# A minibinder for a tetratricopeptide repeat protein

The surface covered by this binder is mostly helical, with a band of leucines bordered by polar and charged side chains. It belongs to a tetratricopeptide repeat-domain-containing protein from Jimgerdemannia flammicorona, and the sequence shown may be just one domain.

Target sequence: MSEEQSKYDKAEPLYERVLAIRKKVLGAEHPNTALDLCNLAFLYIGQGEYDQATSFLERALAIFEKVLGSEHQNMTKSLQALAICLRTV

Starting binder, a three-helix minibinder of 75 residues: MSEEEKEAIKAEFREWKESNLAIIRIKKRRLRRSRKMSPSARRRMIRLYDRLARIFEEIGVEDVEEYLEELDEAQ

The two are predicted to dock like this:
Amino acid sequence: MSEEQSKYDKAEPLYERVLAIRKKVLGAEHPNTALDLCNLAFLYIGQGEYDQATSFLERALAIFEKVLGSEHQNMTKSLQALAICLRTV
Amino acid sequence: MSEEEKEAIKAEFREWKESNLAIIRIKKRRLRRSRKMSPSARRRMIRLYDRLARIFEEIGVEDVEEYLEELDEAQ
């Protein structure tokens, strides 16, 4: 329990920094940003925090719906990220 | 890109799509048997897998075809 809490404390702050950087560099609606959200959802699933996990996954799916439902300039990357997200969660 | 290459890519896409939809069905089956989460959390996760399946289903071979044609025109 103490070791698991320590890992959680370290992972959560790193996520926020990575996500913020990704949004600035690639934009909020990029397949790699969606994949970051999927990876966080997986982390919270492993901790049994399903409310938080579903929140991140909902955000990731919203991005996938937008990038795959509009201009397809990133289609290959978006399809790859979508499949990786599925296998992660 | 040749027409033969385009047909091979479309065939590969169809197989990729069916494989991922099958994975979703497997994950939903496992989730329905899960004892690690509450009934409400399980329902929320199942709804998210259903939404993910819709994303895969809504991407048709015609979308891939349009993308491949756009790549040809960009060259």

All structures and binding changes here come from computer prediction, and none is measured in the lab. Each design makes one substitution in the current lead, the best binder so far, and is compared with it.

## Helix 3 and the target's M75

The predicted verdict on Y67Q is reduced binding. Binder Y67, in helix 3, rests against target M75. Glutamine keeps that contact, but its polar, flexible side chain probably makes a poorer partner for methionine than an aromatic ring does.

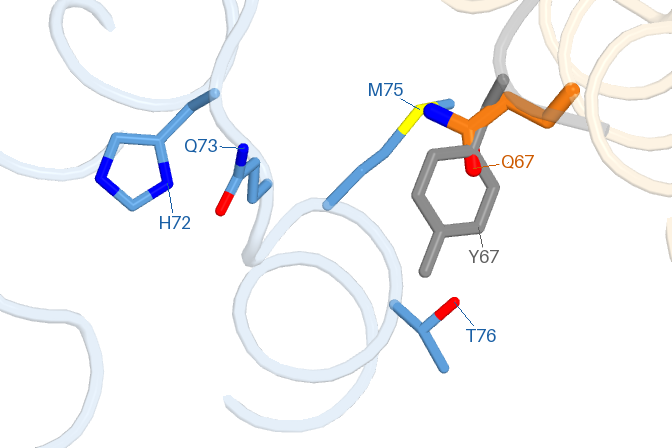
Y67Q near target H72, Q73, M75 and T76, with the old side chain in gray, the new one in orange and target residues in blue. Dashes in these pictures mark polar contacts in a single prediction; only those that persist from model to model count as bonds in the text.

According to the structural model, Y67I decreases binding to the target. Isoleucine also reaches target M75, so a hydrophobic contact alone seems insufficient. The starting binder remains the current lead.

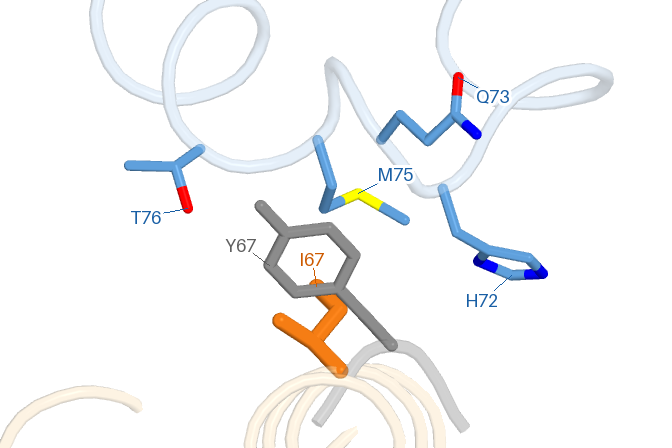
Y67I beside target H72, Q73, M75 and T76.

## Helix 2 and the loop before it

With R44K, predicted affinity improves. In helix 2, the arginine forms a salt bridge with target D51 and both touches and hydrogen-bonds to target T54. Lysine keeps the salt bridge and the touch but gives up the hydrogen bond, so the contacts do not explain the gain. This design becomes the current lead.

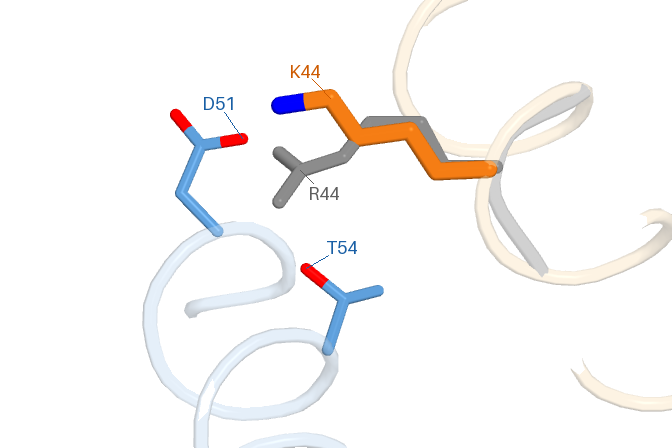
R44K with target D51 and T54.

For R51Q, the computed verdict is weaker binding. Binder R51, further along helix 2, lies against target L61 and E65 and forms a salt bridge with the latter. Glutamine instead hydrogen-bonds to target E58.

Around it, binder R54 takes over the salt bridge and binder Y67 meets target H72, but the binder's own E58 comes close to the like-charged target E65. Binder M45 also loses target T54, and binder L48 loses target L61. The cost may lie in this wider rearrangement, and R51 stays.

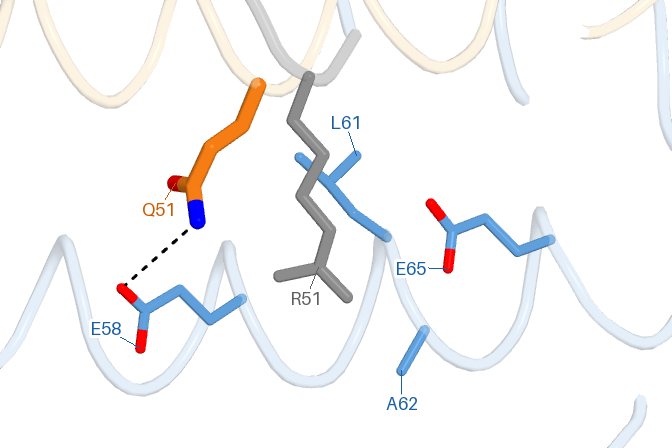
R51Q among target E58, L61, A62 and E65.

The model predicts that M45F increases binding. At this helix 2 position, methionine touches only target T54, whereas phenylalanine also reaches target I45 and Y50. A broad, rigid ring plausibly covers this partly hydrophobic patch more fully. F45 joins K44 in the current lead.

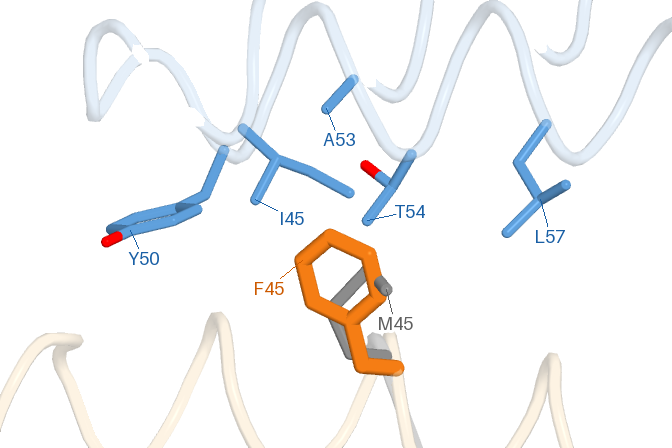
M45F facing target I45, Y50, A53, T54 and L57.

Next comes F45L, and predicted affinity worsens sharply. Leucine keeps target I45 and Y50 but loses T54. Methionine and leucine each cover only part of the patch, which suggests that the ring's value lies in spanning it. F45 is retained.

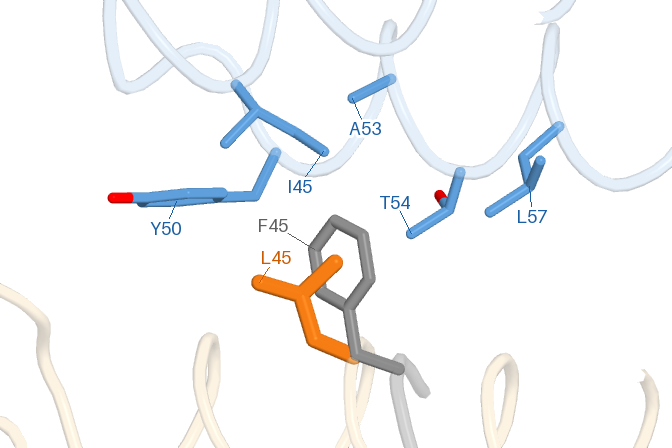
F45L facing target I45, Y50, A53, T54 and L57.

The modelled verdict on K36G is essentially unchanged binding. Binder K36, in the loop before helix 2, hydrogen-bonds to target Y50 through its backbone, while glycine only grazes that residue. Neither the bond nor the lysine side chain appears essential, but the substitution brings no gain and is set aside.

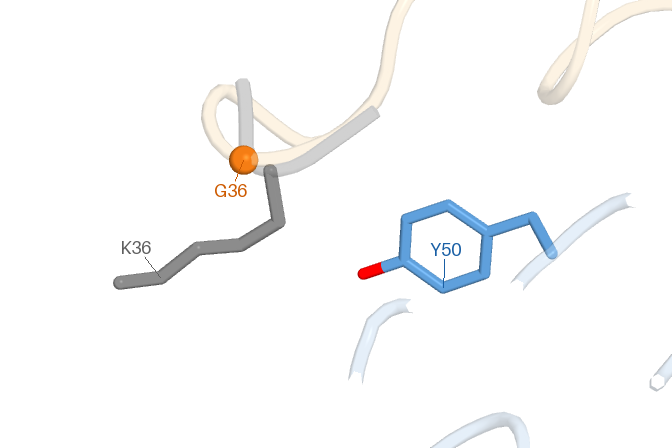
K36G next to target Y50.

According to the model, Y49D greatly decreases binding. Binder Y49 reaches from helix 2 to hydrogen-bond with the backbone of target V89. The much shorter aspartate loses that bond and makes only glancing contact with target L86 and R87.

The whole binder shifts. Its F45 gains target L57 and V89, but its W16, K27 and A41 lose target A83, L86 and Y50, respectively. Tyrosine may help fix the binder's position, although placing a charge beside hydrophobic residues could also be costly. Y49 stays.

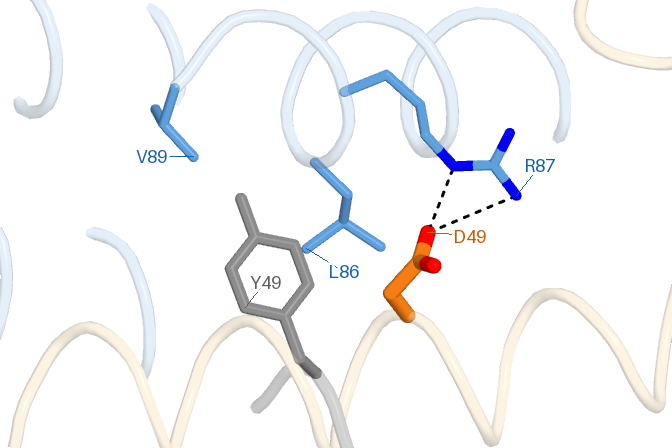
Y49D near target L86, R87 and V89.

## Where helices 2 and 3 meet the target's last helix

With Y67F, expected affinity falls. In the current lead, binder Y67 touches target H72 as well as M75, and phenylalanine keeps only M75. New contacts from binder N20 to target R87 (a hydrogen bond) and from binder F45 to target L57 do not compensate. Since glutamine, isoleucine and phenylalanine all fall short, the site seems to favor ring and hydroxyl together, and Y67 is kept.

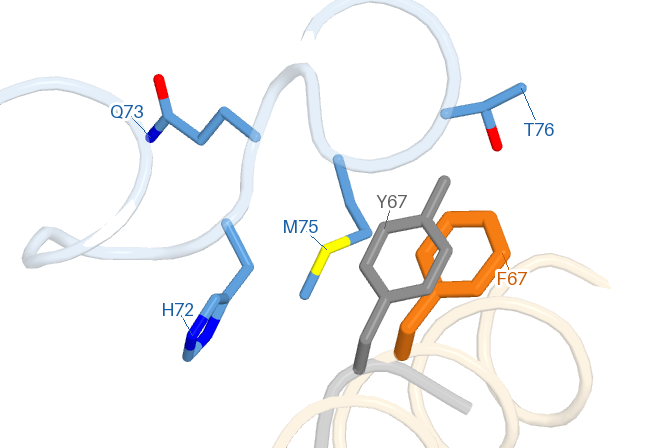
Y67F beside target H72, Q73, M75 and T76.

The predicted verdict on L52F is improved binding. Binder L52, in helix 2, sits among target L61, L82 and L86. Phenylalanine keeps these and extends to target L57, C85 and V89, apparently filling a hydrophobic groove where leucine leaves room. Binder Y49 also gains target L86, while binder I55 loses target L61. The current lead now carries K44, F45 and F52.

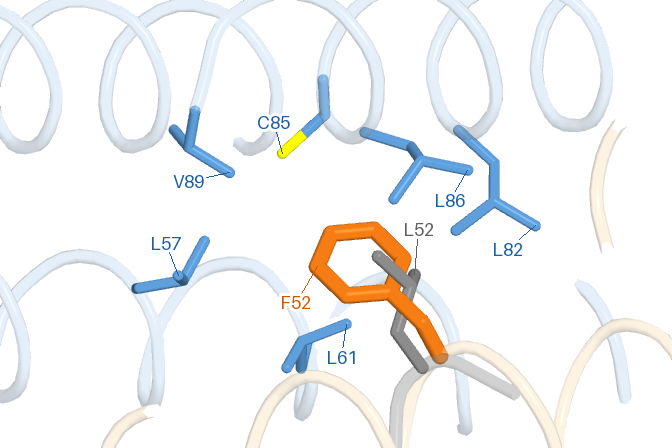
L52F among target L57, L61, L82, C85, L86 and V89.

## Helix 1 and the margins of the interface

In the model, I24V leaves binding about the same. Both side chains reach from helix 1 to target L86, so isoleucine's extra carbon seems dispensable. Binder K27 gains contact with target R87 and a hydrogen bond to its backbone. Meanwhile, binder D63 loses target H72, and binder Y67 loses the hydrogen bond it makes to target T76 in the current lead. The valine is not adopted.

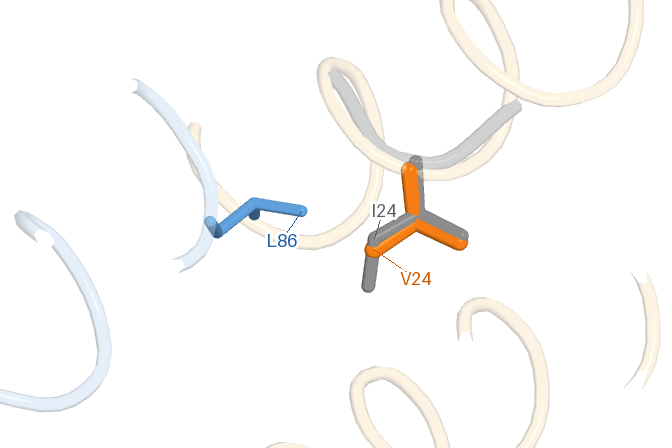
I24V against target L86.

R51Q is tried again on the current lead, and predicted affinity is maintained. Glutamine now keeps target L61 and replaces the salt bridge to target E65 with a hydrogen bond, while binder D63 loses target H72. R51 is kept, but its charge appears dispensable here. The earlier R51Q design lacked F45 and F52, so a substitution's effect can evidently depend on the rest of the binder.

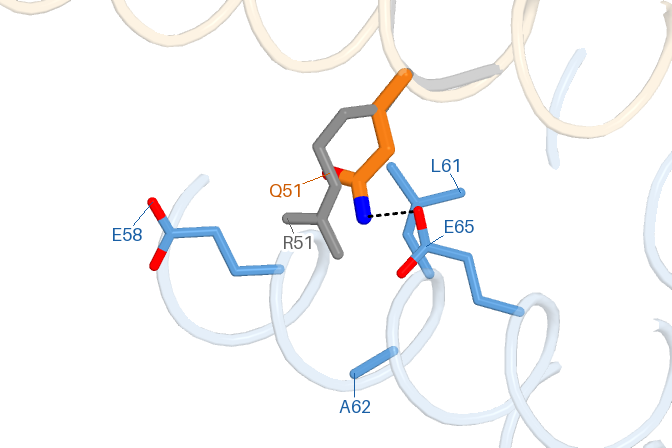
R51Q in the binder carrying F45 and F52, near target E58, L61, A62 and E65.

The computed verdict on M37R is little change in binding. Both residues lie against target Y50 from the loop before helix 2, with arginine's long hydrocarbon stem perhaps standing in for methionine. The hydrogen bond from binder Y67 to target T76 disappears without evident cost. M37 remains.

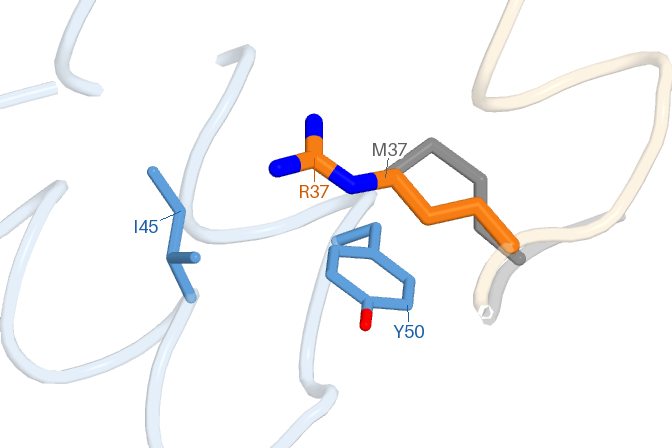
M37R near target I45 and Y50.

The structural model has N20F decreasing binding by a large margin. Binder N20, in helix 1, touches target L86, and phenylalanine adds target A83 and R87. The contacts do not account for the loss, though a bulky ring may fit poorly where a small polar residue sits comfortably. More contact need not mean a better design, and N20 stays.

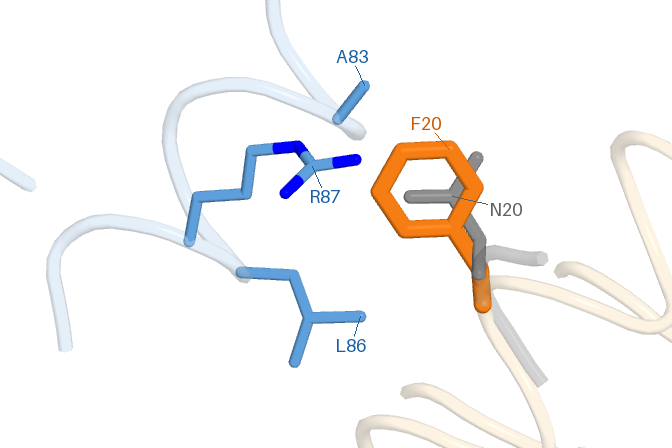
N20F with target A83, L86 and R87.

With E66V, predicted affinity holds about level. Binder E66, in helix 3, only brushes target H72, and valine makes no lasting contact with the target. The position looks peripheral, and the current lead is unchanged.

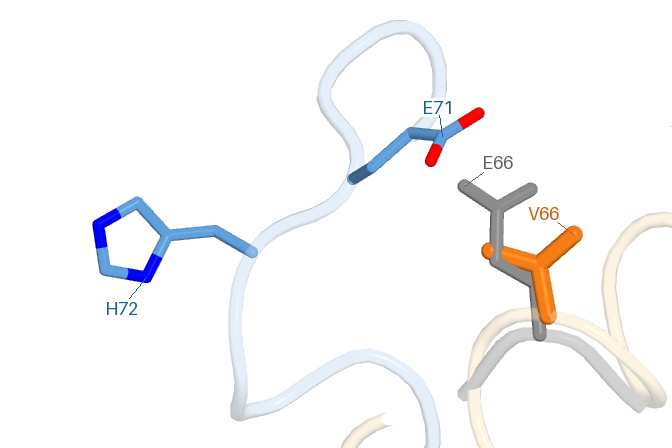
E66V near target E71 and H72.

The predicted verdict on K27S is greatly reduced binding. Binder K27 stretches from helix 1 to target L86, while the short serine makes no consistent contact. Binder Y49 also loses its hydrogen bond to the target V89 backbone, and target L57 trades contact with binder F52 for binder F45. Lysine's long stem may both cover the leucine and steady the neighboring contacts, and it is retained.

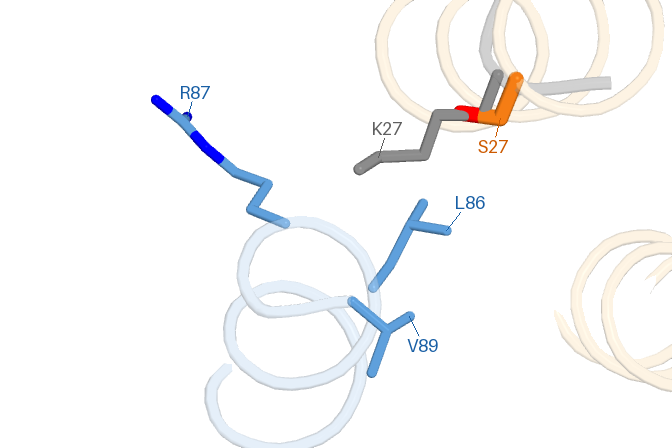
K27S near target L86, R87 and V89.

According to the model, W16Y leaves binding largely unaffected. Binder W16, in helix 1, covers target L79 and A83. Tyrosine loses A83 but keeps L79 and hydrogen-bonds to its backbone, and binder F13 gains contact with that same leucine. These changes may offset one another, and W16 stays.

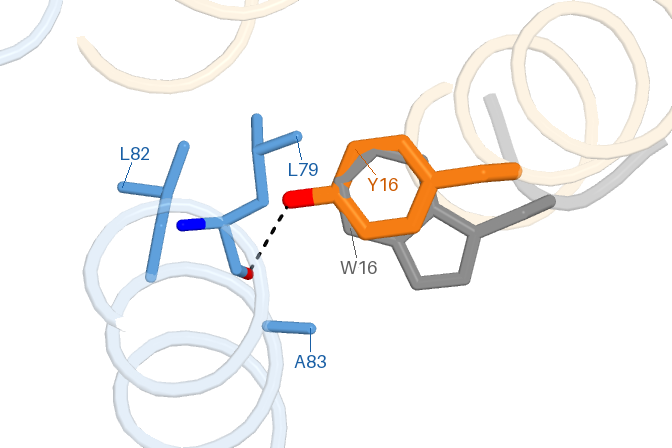
W16Y beside target L79, L82 and A83.

With R51K, expected affinity is about the same. Lysine preserves both the contact with target L61 and the salt bridge to target E65, as suits another long, positive side chain. Binder I55 regains target L61, and binder Y67 loses its hydrogen bond to target T76. The substitution is not carried forward.

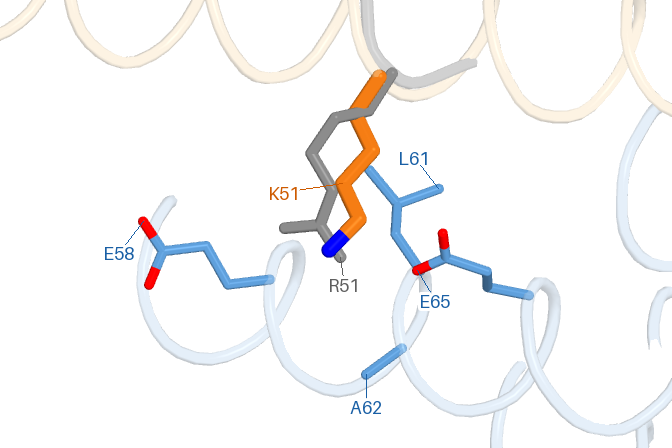
R51K among target E58, L61, A62 and E65.

## The interface as a whole

The best design combines R44K, M45F and L52F. It is predicted to bind far better than the starting binder, and its modelled interface is a confident one.

Final binder: MSEEEKEAIKAEFREWKESNLAIIRIKKRRLRRSRKMSPSARRKFIRLYDRFARIFEEIGVEDVEEYLEELDEAQ

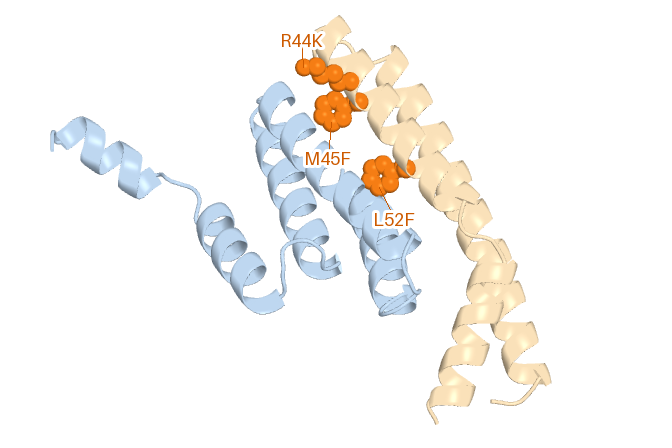
The final complex, with the target in pale blue, the binder in pale orange and the side chains that differ from the start as orange spheres.

The predictions favor aromatic rings at two helix 2 positions: binder F45 across target I45, Y50 and T54, and binder F52 in the groove lined by target L57, L61, L82, C85, L86 and V89. Binder L48, I55 and F56 add to this hydrophobic center, though no design tests them.

Around that center, the predictions favor tyrosine at binder 49, reaching the target V89 backbone, and at binder 67, against target M75. They also favor the long K27 and small N20 beside target L86, and lysine over arginine at binder 44, opposite target D51. Binder positions 16, 24, 36, 37 and 66 tolerate the replacements tried, and with both phenylalanines present, position 51 accepts arginine, lysine or glutamine opposite target E65.

The changes predicted to cost most, and so to avoid, are leucine at binder 45, aspartate at 49, serine at 27 and phenylalanine at 20.